Substitutions in an antibody against an Olsenella helix-turn-helix protein

The target is a DNA-binding helix-turn-helix protein from Olsenella, possibly a single domain of it: MSLQLKRIRKERGLTQRVMAEKLNVDWRTYGAWERGAHSISLAQAYECAEVLGCSIDEIAGHNTKKIYEDPYQAELNRCWNAMGERRKAALLVTARDAVMAERGDAQRNSLGEGVA

The starting antibody Fv, numbered sequentially along each chain, is: VH: QVQLQQPGAELVKPGASVKLSCKASGYTFPYYFMHWVKQRPGRGLEWIGRIFFASGNTKYNEKFKSKATLTVDKPSSTAYMQLSSLTSEDSAVYYCARHIEIGYLELYYWGQGTTVTVSS VL: QAVVTQESALTTSPGETVTLTCRSSTGAFKPYHRINWVQEKPDHLFTGLIGGTSNRAPGVPARFSGSLIGNKAALTITGAQTEDEAIYFCALRSGGDMVFGGGTKLTVL

Structure prediction before any mutation:
């Protein structure tokens, strides 16, 4: 079982030296953790998660998949993962506008749309 | 139910030190951060630092590195903050906040605060 | 040395949707940033509402939600209630360090 420290650190744009500095450990010691040459304590895992801004489940590689999923949500995720940043931004605008419209509808209904 | 017990008030003299306590009652899970926060009227909230309870490792706001010292006592489930060389600027309410991670959920439980009054 | 900025005061009415914002002087939030929202009610009663930017704490009403909007973090109260009148602080957590915003006083008339 390997830790995801290296992958997550790189995604955050952090070097091993910066990571080690933030953890107040020797950079060679931290490097050994990433390579799996030394195991880490649970306390060290929590402190790594703090620096990386992630969960200890993510560091452990434990990802609990949903047993079932809304088919629309699954298709949205697939499309999202296939888009470039420009199109992602455009989709978010549309999604936010739709949320605002839903809130308007909900407010009108709770205020007794039957007034109309 | 997680409860944090802080003394209500401390009256201290300038130049002295005070050691504030924050006792976690109920479950004694040690893998959490205890944050300390200062509140003065009109000054909002200032983060002082945090200690990871299981390891005793600390991180401090640079502003408070020479003022505050964070420690823990694992048998009593108590975190401490010592404030040194007290001045009137240290008169404030001081909170502990227990920060735990459950999966992706980040939770903060606040104590009721200790009012520290520094006067001659 | 980030400075976190919030609106000093906002006024809303029961049933209205209000959004409180939080931004950093250093610009857009990074992937390793976590935004927390805390409610202060009278007599120094602090309640953690949102942790990890968008995760509502157990027992917090569903009308509270956290999100990122542009280069700001947002706390949205959908259908504000009179008991929501309080001071709301955001806190930016980065690498174990934390910085509070100045707090927003929300008035619900």

All structures and effects on binding described here come from computer prediction, not from laboratory measurement.

The first variant combines heavy-chain Ser55Arg with light-chain Gly96Ala. In the starting design, our baseline, Ser55 hydrogen-bonds to target Glu47 and Gly96 grazes target Glu50. The predicted verdict is a severely impaired binder. No reliable pose emerges. Arginine might seem a natural partner for glutamate, but either larger side chain may lack room.

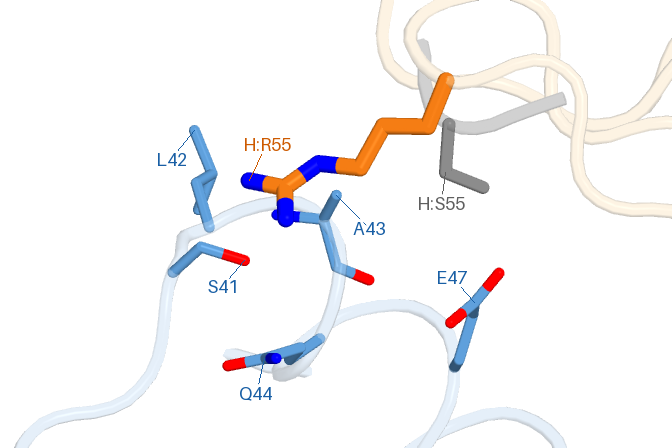
Heavy-chain Ser55Arg is overlaid on the baseline pose near target Ala43, Gln44 and Glu47, with the old side chain gray, the new one orange and target residues blue. These views use one predicted model apiece and draw its polar contacts as dashes; the text follows the consensus of the predictions, so the two can differ.

Next come heavy-chain Tyr31Val and Gly103Arg. Tyr31 rests against target Leu42, Ala43 and Tyr46, while Gly103 brushes target Ser55. All told, this variant is predicted to bind more weakly. Its placement is uncertain. Valine may cover too little of that nonpolar patch, or arginine may crowd its loop.

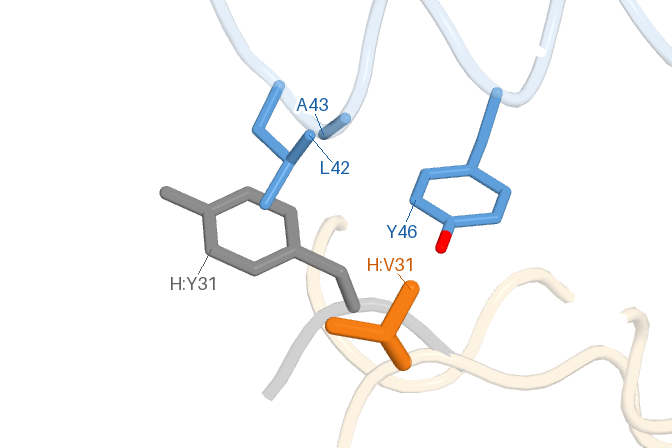
Heavy-chain Tyr31Val is shown with target Leu42, Ala43 and Tyr46.

Heavy-chain Tyr31Phe is then paired with heavy-chain Phe52Val. Both original rings touch target Ala43 and Tyr46, with Tyr31 also reaching Leu42 and Phe52 reaching Glu47. Incorporating the pair is expected to reduce affinity. The model settles on no dependable pose. The short, branched valine may underfill its site, though the lost tyrosine hydroxyl could also matter.

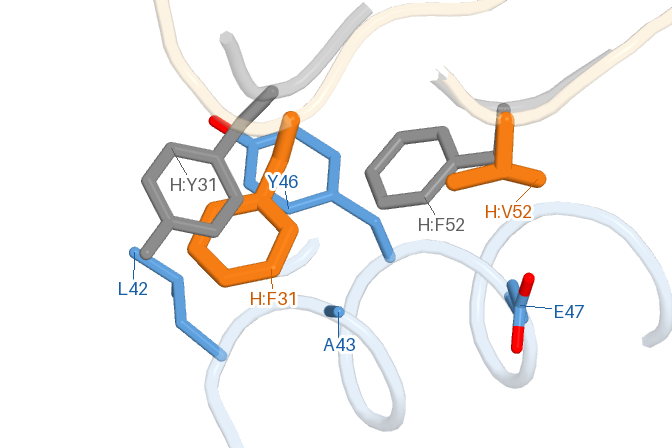
Heavy-chain Tyr31Phe and Phe52Val are overlaid on the baseline pose beside target Leu42, Ala43, Tyr46 and Glu47.

Heavy-chain Phe52Leu changes the same ring over target Ala43, Tyr46 and Glu47, and light-chain Ser94Asp replaces a residue with no stable contact. With these, the binder is predicted to grip the target far better, and it becomes the baseline. Leu52 keeps all three neighbors, and Asp94 makes a backbone hydrogen bond with target Lys22. The pose shifts, bringing heavy-chain Arg50 and Lys59 into salt bridges with target Glu47 and Glu50, respectively, while heavy-chain Ser55 loses its bond to Glu47. A flexible leucine may let the surfaces settle together, but the credit cannot be divided between the substitutions.

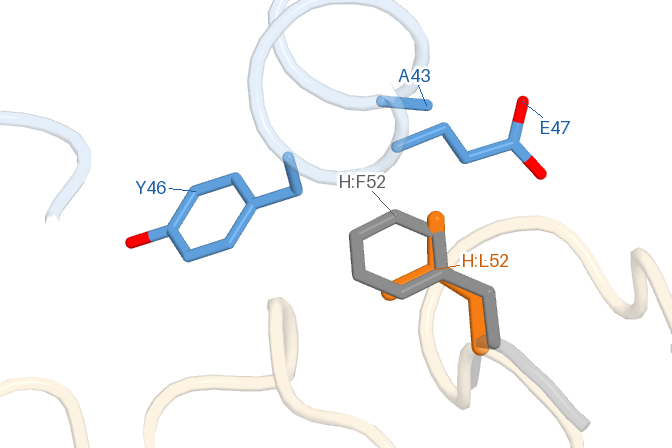
Heavy-chain Phe52Leu is shown with target Ala43, Tyr46 and Glu47, the old binder overlaid on the new pose.

Heavy-chain Phe33 now lies against target Tyr46, Glu47 and Glu50, whereas heavy-chain His99 has no consistent partner. Swap in Phe33Tyr and His99Leu, and the modelled binder ends up much weaker. It has no trustworthy pose. The added hydroxyl may not fit this close-packed spot, or leucine may suit the acidic surroundings poorly.

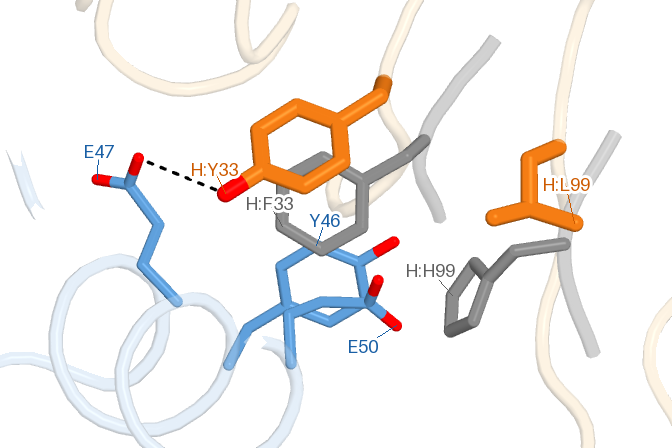
Heavy-chain Phe33Tyr and His99Leu are shown with target Tyr46, Glu47 and Glu50.

The next variant carries heavy-chain Leu52Arg and light-chain Tyr32Trp. Leu52 covers target Ala43, Tyr46 and Glu47. Tyr32 touches target Arg12, Leu14 and Lys22 and shares a backbone hydrogen bond with Arg12. Under these substitutions, predicted binding is far worse. The complex cannot be placed with confidence. Putting charge on a partly nonpolar patch and enlarging a well-surrounded ring are both plausible causes.

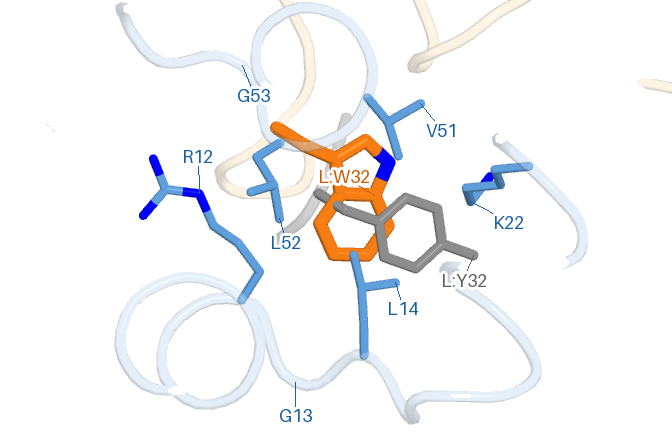
Light-chain Tyr32Trp is shown among target residues including Arg12, Leu14, Lys22 and Leu52.

Heavy-chain Phe29Tyr and Asn57Asp follow. Phe29 only skims target Tyr46, while Asn57 lies against target Glu47 and hydrogen-bonds to it. The computed verdict is a greatly impaired binder. No convincing pose is found. Aspartate lacks asparagine's hydrogen-bond donor and would put a negative charge beside the glutamate, which makes it a likely suspect.

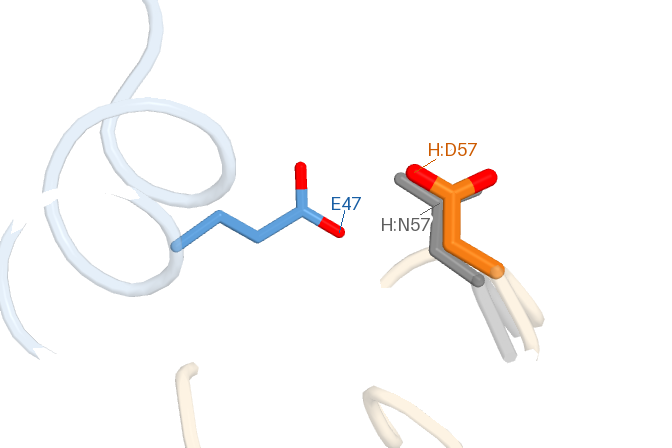
Heavy-chain Asn57Asp is overlaid on the baseline pose beside target Glu47.

Heavy-chain Phe29Tyr returns, at the fringe of target Tyr46, with heavy-chain Phe33Thr, which removes the ring against target Tyr46, Glu47 and Glu50. Overall, this variant is expected to bind far more weakly. Its pose is unresolved. Threonine probably leaves a gap, but Phe29Tyr is common to this variant and the previous one and could contribute to both losses.

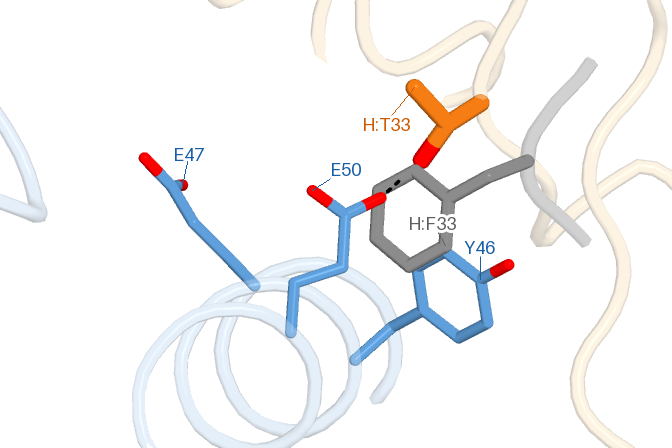
Heavy-chain Phe33Thr is shown with target Tyr46, Glu47 and Glu50.

Heavy-chain Phe33His alters that same ring, and light-chain Gly95Met adds a side chain where glycine only grazes target Lys22, Glu50 and Val51. Incorporating both is predicted to lower affinity. Met95 nestles against target Leu14, Lys22 and Val51, but His33 retains only Glu50, and heavy-chain Lys59 loses its salt bridge. The smaller, more polar ring may cost more than methionine adds.

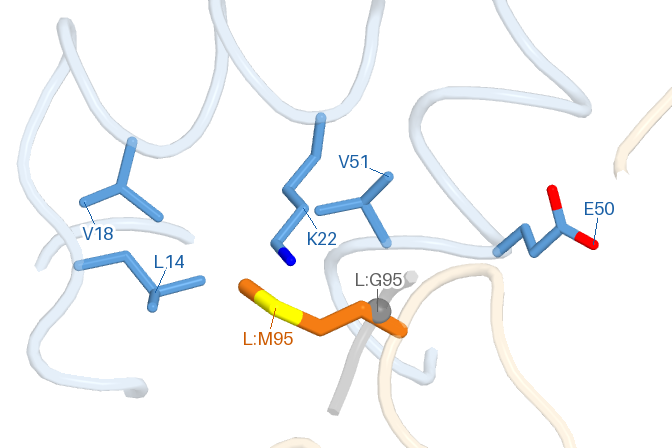
Light-chain Gly95Met is shown with target Leu14, Val18, Lys22, Glu50 and Val51.

Heavy-chain Leu52Tyr and Glu101Asp come next. Leu52 sits on target Ala43, Tyr46 and Glu47, while Glu101 touches target Tyr46 and Ile56 and hydrogen-bonds to the Ile56 backbone. With this pair, the modelled grip is much worse. No pose is well supported. Tyrosine may be too bulky at position 52, and aspartate would keep the charge at 101 with less reach.

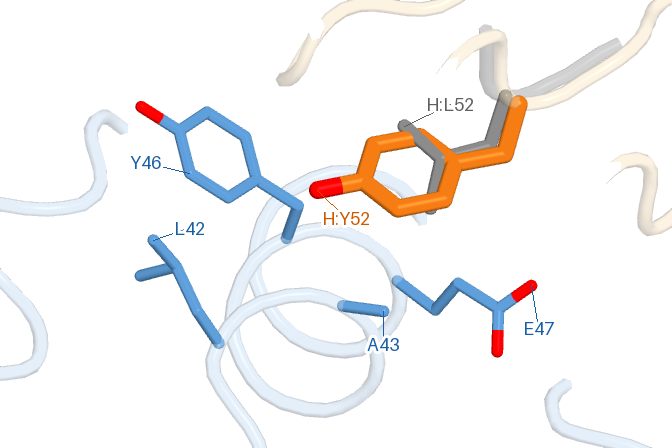
Heavy-chain Leu52Tyr is overlaid on the baseline pose near target Leu42, Ala43, Tyr46 and Glu47.

Heavy-chain Glu101Ile changes that same neighbor of target Tyr46 and Ile56, and light-chain Phe29Val changes a residue with no lasting contact. Swap them in and the binder is predicted to end up far weaker. Its position on the target is unclear. Isoleucine cannot make glutamate's hydrogen bond and valine might reshape its loop, but the contacts do not establish a cause.

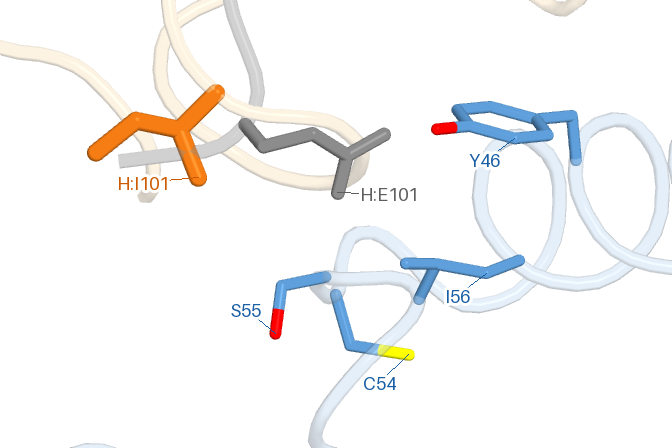
Heavy-chain Glu101Ile is overlaid on the baseline pose near target Tyr46, Cys54, Ser55 and Ile56.

In the next variant, heavy-chain Tyr31Asn replaces the ring on target Leu42, Ala43 and Tyr46, and light-chain Pro31Asp replaces a proline resting on target Arg12. Under these changes, computed binding is much worse. The model offers no firm pose. Both exchange a packing surface for a small polar group, and any attraction between aspartate and Arg12 apparently fails to compensate.

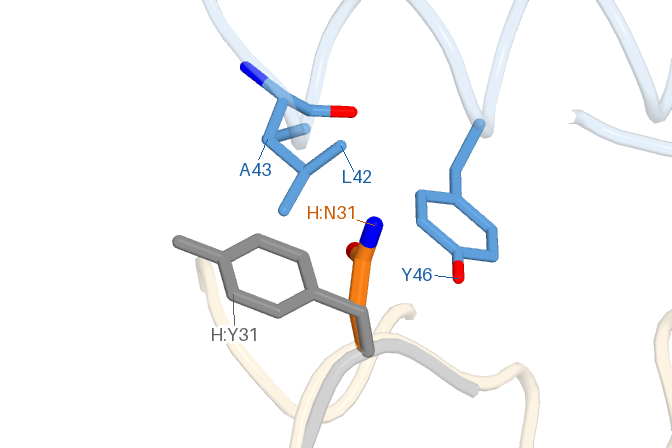
Heavy-chain Tyr31Asn is shown with target Leu42, Ala43 and Tyr46.

Heavy-chain Tyr104Phe is paired with light-chain Gly95Leu. Tyr104 contacts target Ala49, Glu50, Gly53 and Cys54, and Gly95 lightly touches target Lys22, Glu50 and Val51. The predicted verdict is a roughly equivalent binder, so the baseline stays. In a shifted pose, Leu95 meets target Leu14, Lys22 and Val51, while Phe104 trades its old neighbors for target Ser55. Gains at one site may offset losses at the other.

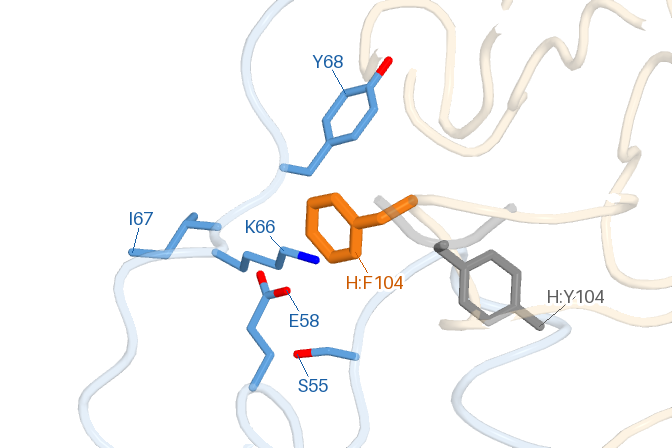
Heavy-chain Tyr104Phe is shown with target Ser55, Glu58, Lys66, Ile67 and Tyr68, the old binder overlaid on the new pose.

Heavy-chain Glu101Ile and light-chain Gly95Leu now appear together, replacing the glutamate on target Tyr46 and Ile56 and the glycine near target Lys22, Glu50 and Val51. All told, this variant is predicted to bind more strongly, and it becomes the baseline. The pose moves, Ile101 reaches target Tyr68, and Leu95 again lies against target Leu14, Lys22 and Val51. Heavy-chain Ile102 gains target Tyr46 and Ala49, although heavy-chain Lys59 loses its polar contacts. Added nonpolar packing probably outweighs those losses. Neither substitution helped in its earlier pairing, so its effect seems to depend on its partner.

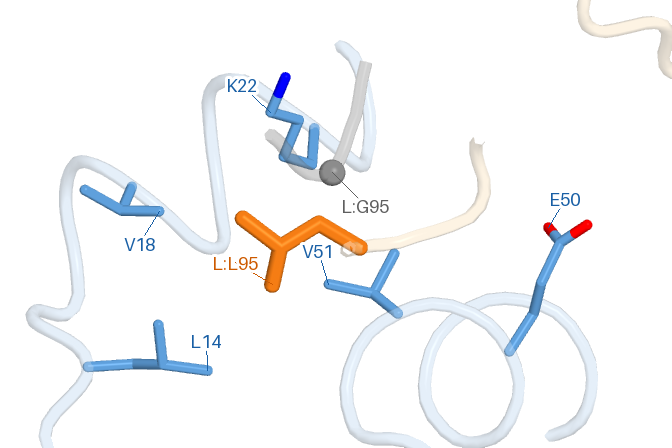
Light-chain Gly95Leu is shown with target Leu14, Val18, Lys22, Glu50 and Val51.

Heavy-chain His99Arg and Tyr108Phe change two residues without persistent target contacts. Incorporating them is expected to boost affinity, and both pass into the baseline. Arg99 forms a salt bridge with target Glu50, which heavy-chain Arg50 gives up, and heavy-chain Lys59 regains its bond to the target Lys22 backbone. Arginine's reach and charge offer the likelier explanation, since Phe108 still makes no steady contact, but neither is tested alone.

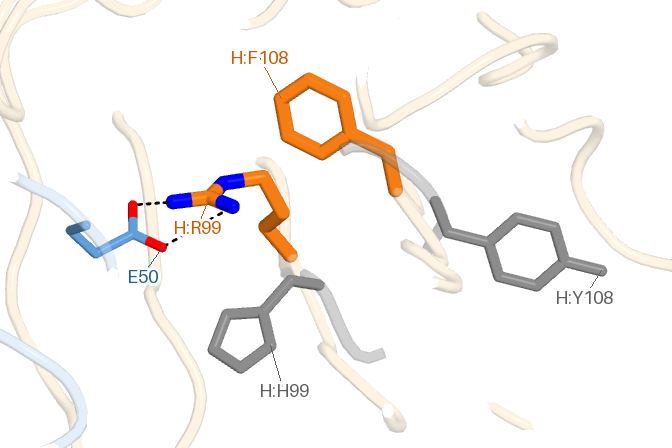
Heavy-chain His99Arg and Tyr108Phe are shown with target Glu50.

Heavy-chain Leu105Arg and light-chain Ile35Ala likewise replace residues that do not consistently touch the target. With them, the predicted grip is worse. Neither new residue finds a partner, yet the pose shifts, and light-chain Pro31 loses target Arg12 while light-chain Tyr32 loses target Leu14 and Leu52. Contacts form elsewhere, so the cause is unclear, but alanine may support this light-chain loop less well.

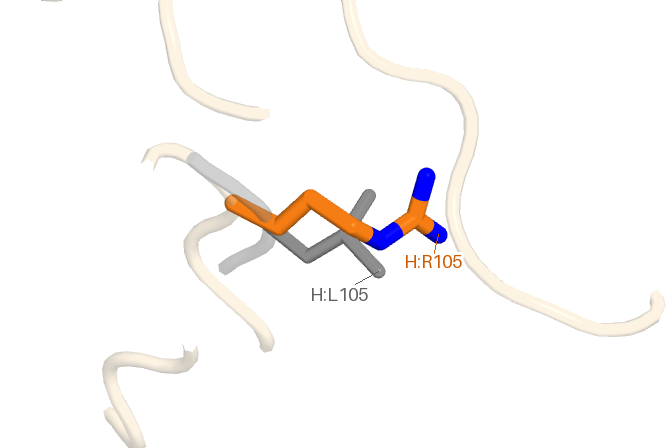
Heavy-chain Leu105Arg is shown with the old binder overlaid on the new pose and no target residue near enough to draw.

Heavy-chain Leu105Arg is also tried with light-chain Phe29Val, again at positions without stable contacts. Swap these in and the modelled binder ends up about as strong as the baseline, which is retained. Neither engages the target. Light-chain Asp94 gains a salt bridge with target Arg12 as light-chain Pro31 loses its contact there. Arg105 seems tolerable, which points tentatively to Ile35Ala as the source of the previous loss.

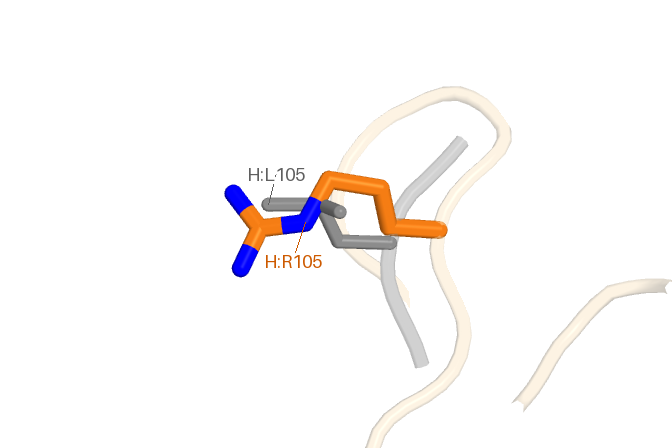
Heavy-chain Leu105Arg appears with no target residue in drawing range, the old binder overlaid on the new pose.

The best design carries heavy-chain Phe52Leu, His99Arg, Glu101Ile and Tyr108Phe, with light-chain Ser94Asp and Gly95Leu. It has a confidently modelled interface and is predicted to bind far better than the starting design: VH: QVQLQQPGAELVKPGASVKLSCKASGYTFPYYFMHWVKQRPGRGLEWIGRILFASGNTKYNEKFKSKATLTVDKPSSTAYMQLSSLTSEDSAVYYCARRIIIGYLELFYWGQGTTVTVSS VL: QAVVTQESALTTSPGETVTLTCRSSTGAFKPYHRINWVQEKPDHLFTGLIGGTSNRAPGVPARFSGSLIGNKAALTITGAQTEDEAIYFCALRDLGDMVFGGGTKLTVL

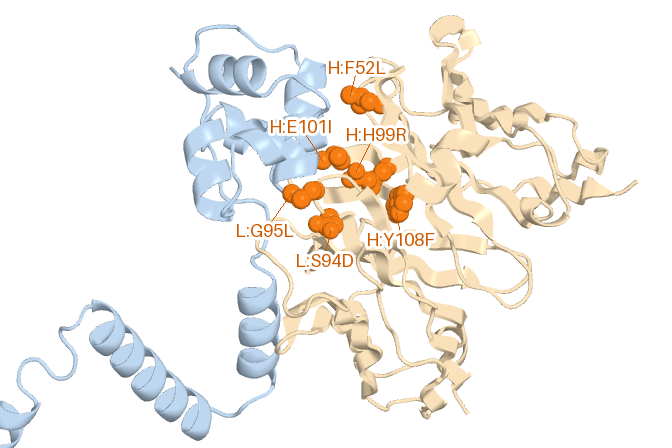
The final complex shows the target in pale blue, the binder in pale orange and the side chains that differ from the start as orange spheres.

Against this target, the predictions favor nonpolar packing bordered by complementary charges. The patch around target Leu42, Ala43 and Tyr46 suits aromatic rings at heavy-chain Tyr31 and Phe33 and a medium-sized leucine at heavy-chain 52. Target Glu47 and Glu50 call for positive charges and hydrogen-bond donors, supplied by heavy-chain Arg50, Asn57 and Arg99 and light-chain Arg93. Target Leu14, Lys22 and Val51 accommodate a nonpolar side chain, light-chain Leu95, while light-chain Asp97 pairs with Lys22 and light-chain Pro31 and Tyr32 cover Arg12. Farther along, heavy-chain Tyr104 rests on target Ile67 and Tyr68, and light-chain framework residues 67 to 70 meet target Pro71, Tyr72 and Glu75.

The predictions disfavor replacing heavy-chain Tyr31 or Phe33, putting valine, tyrosine or arginine at heavy-chain 52, and placing an acid beside target Glu47. Adding arginine near an acid is not enough in itself, as the heavy-chain Ser55Arg variant suggests. Because every variant changes two residues, these preferences remain inferences from pairs.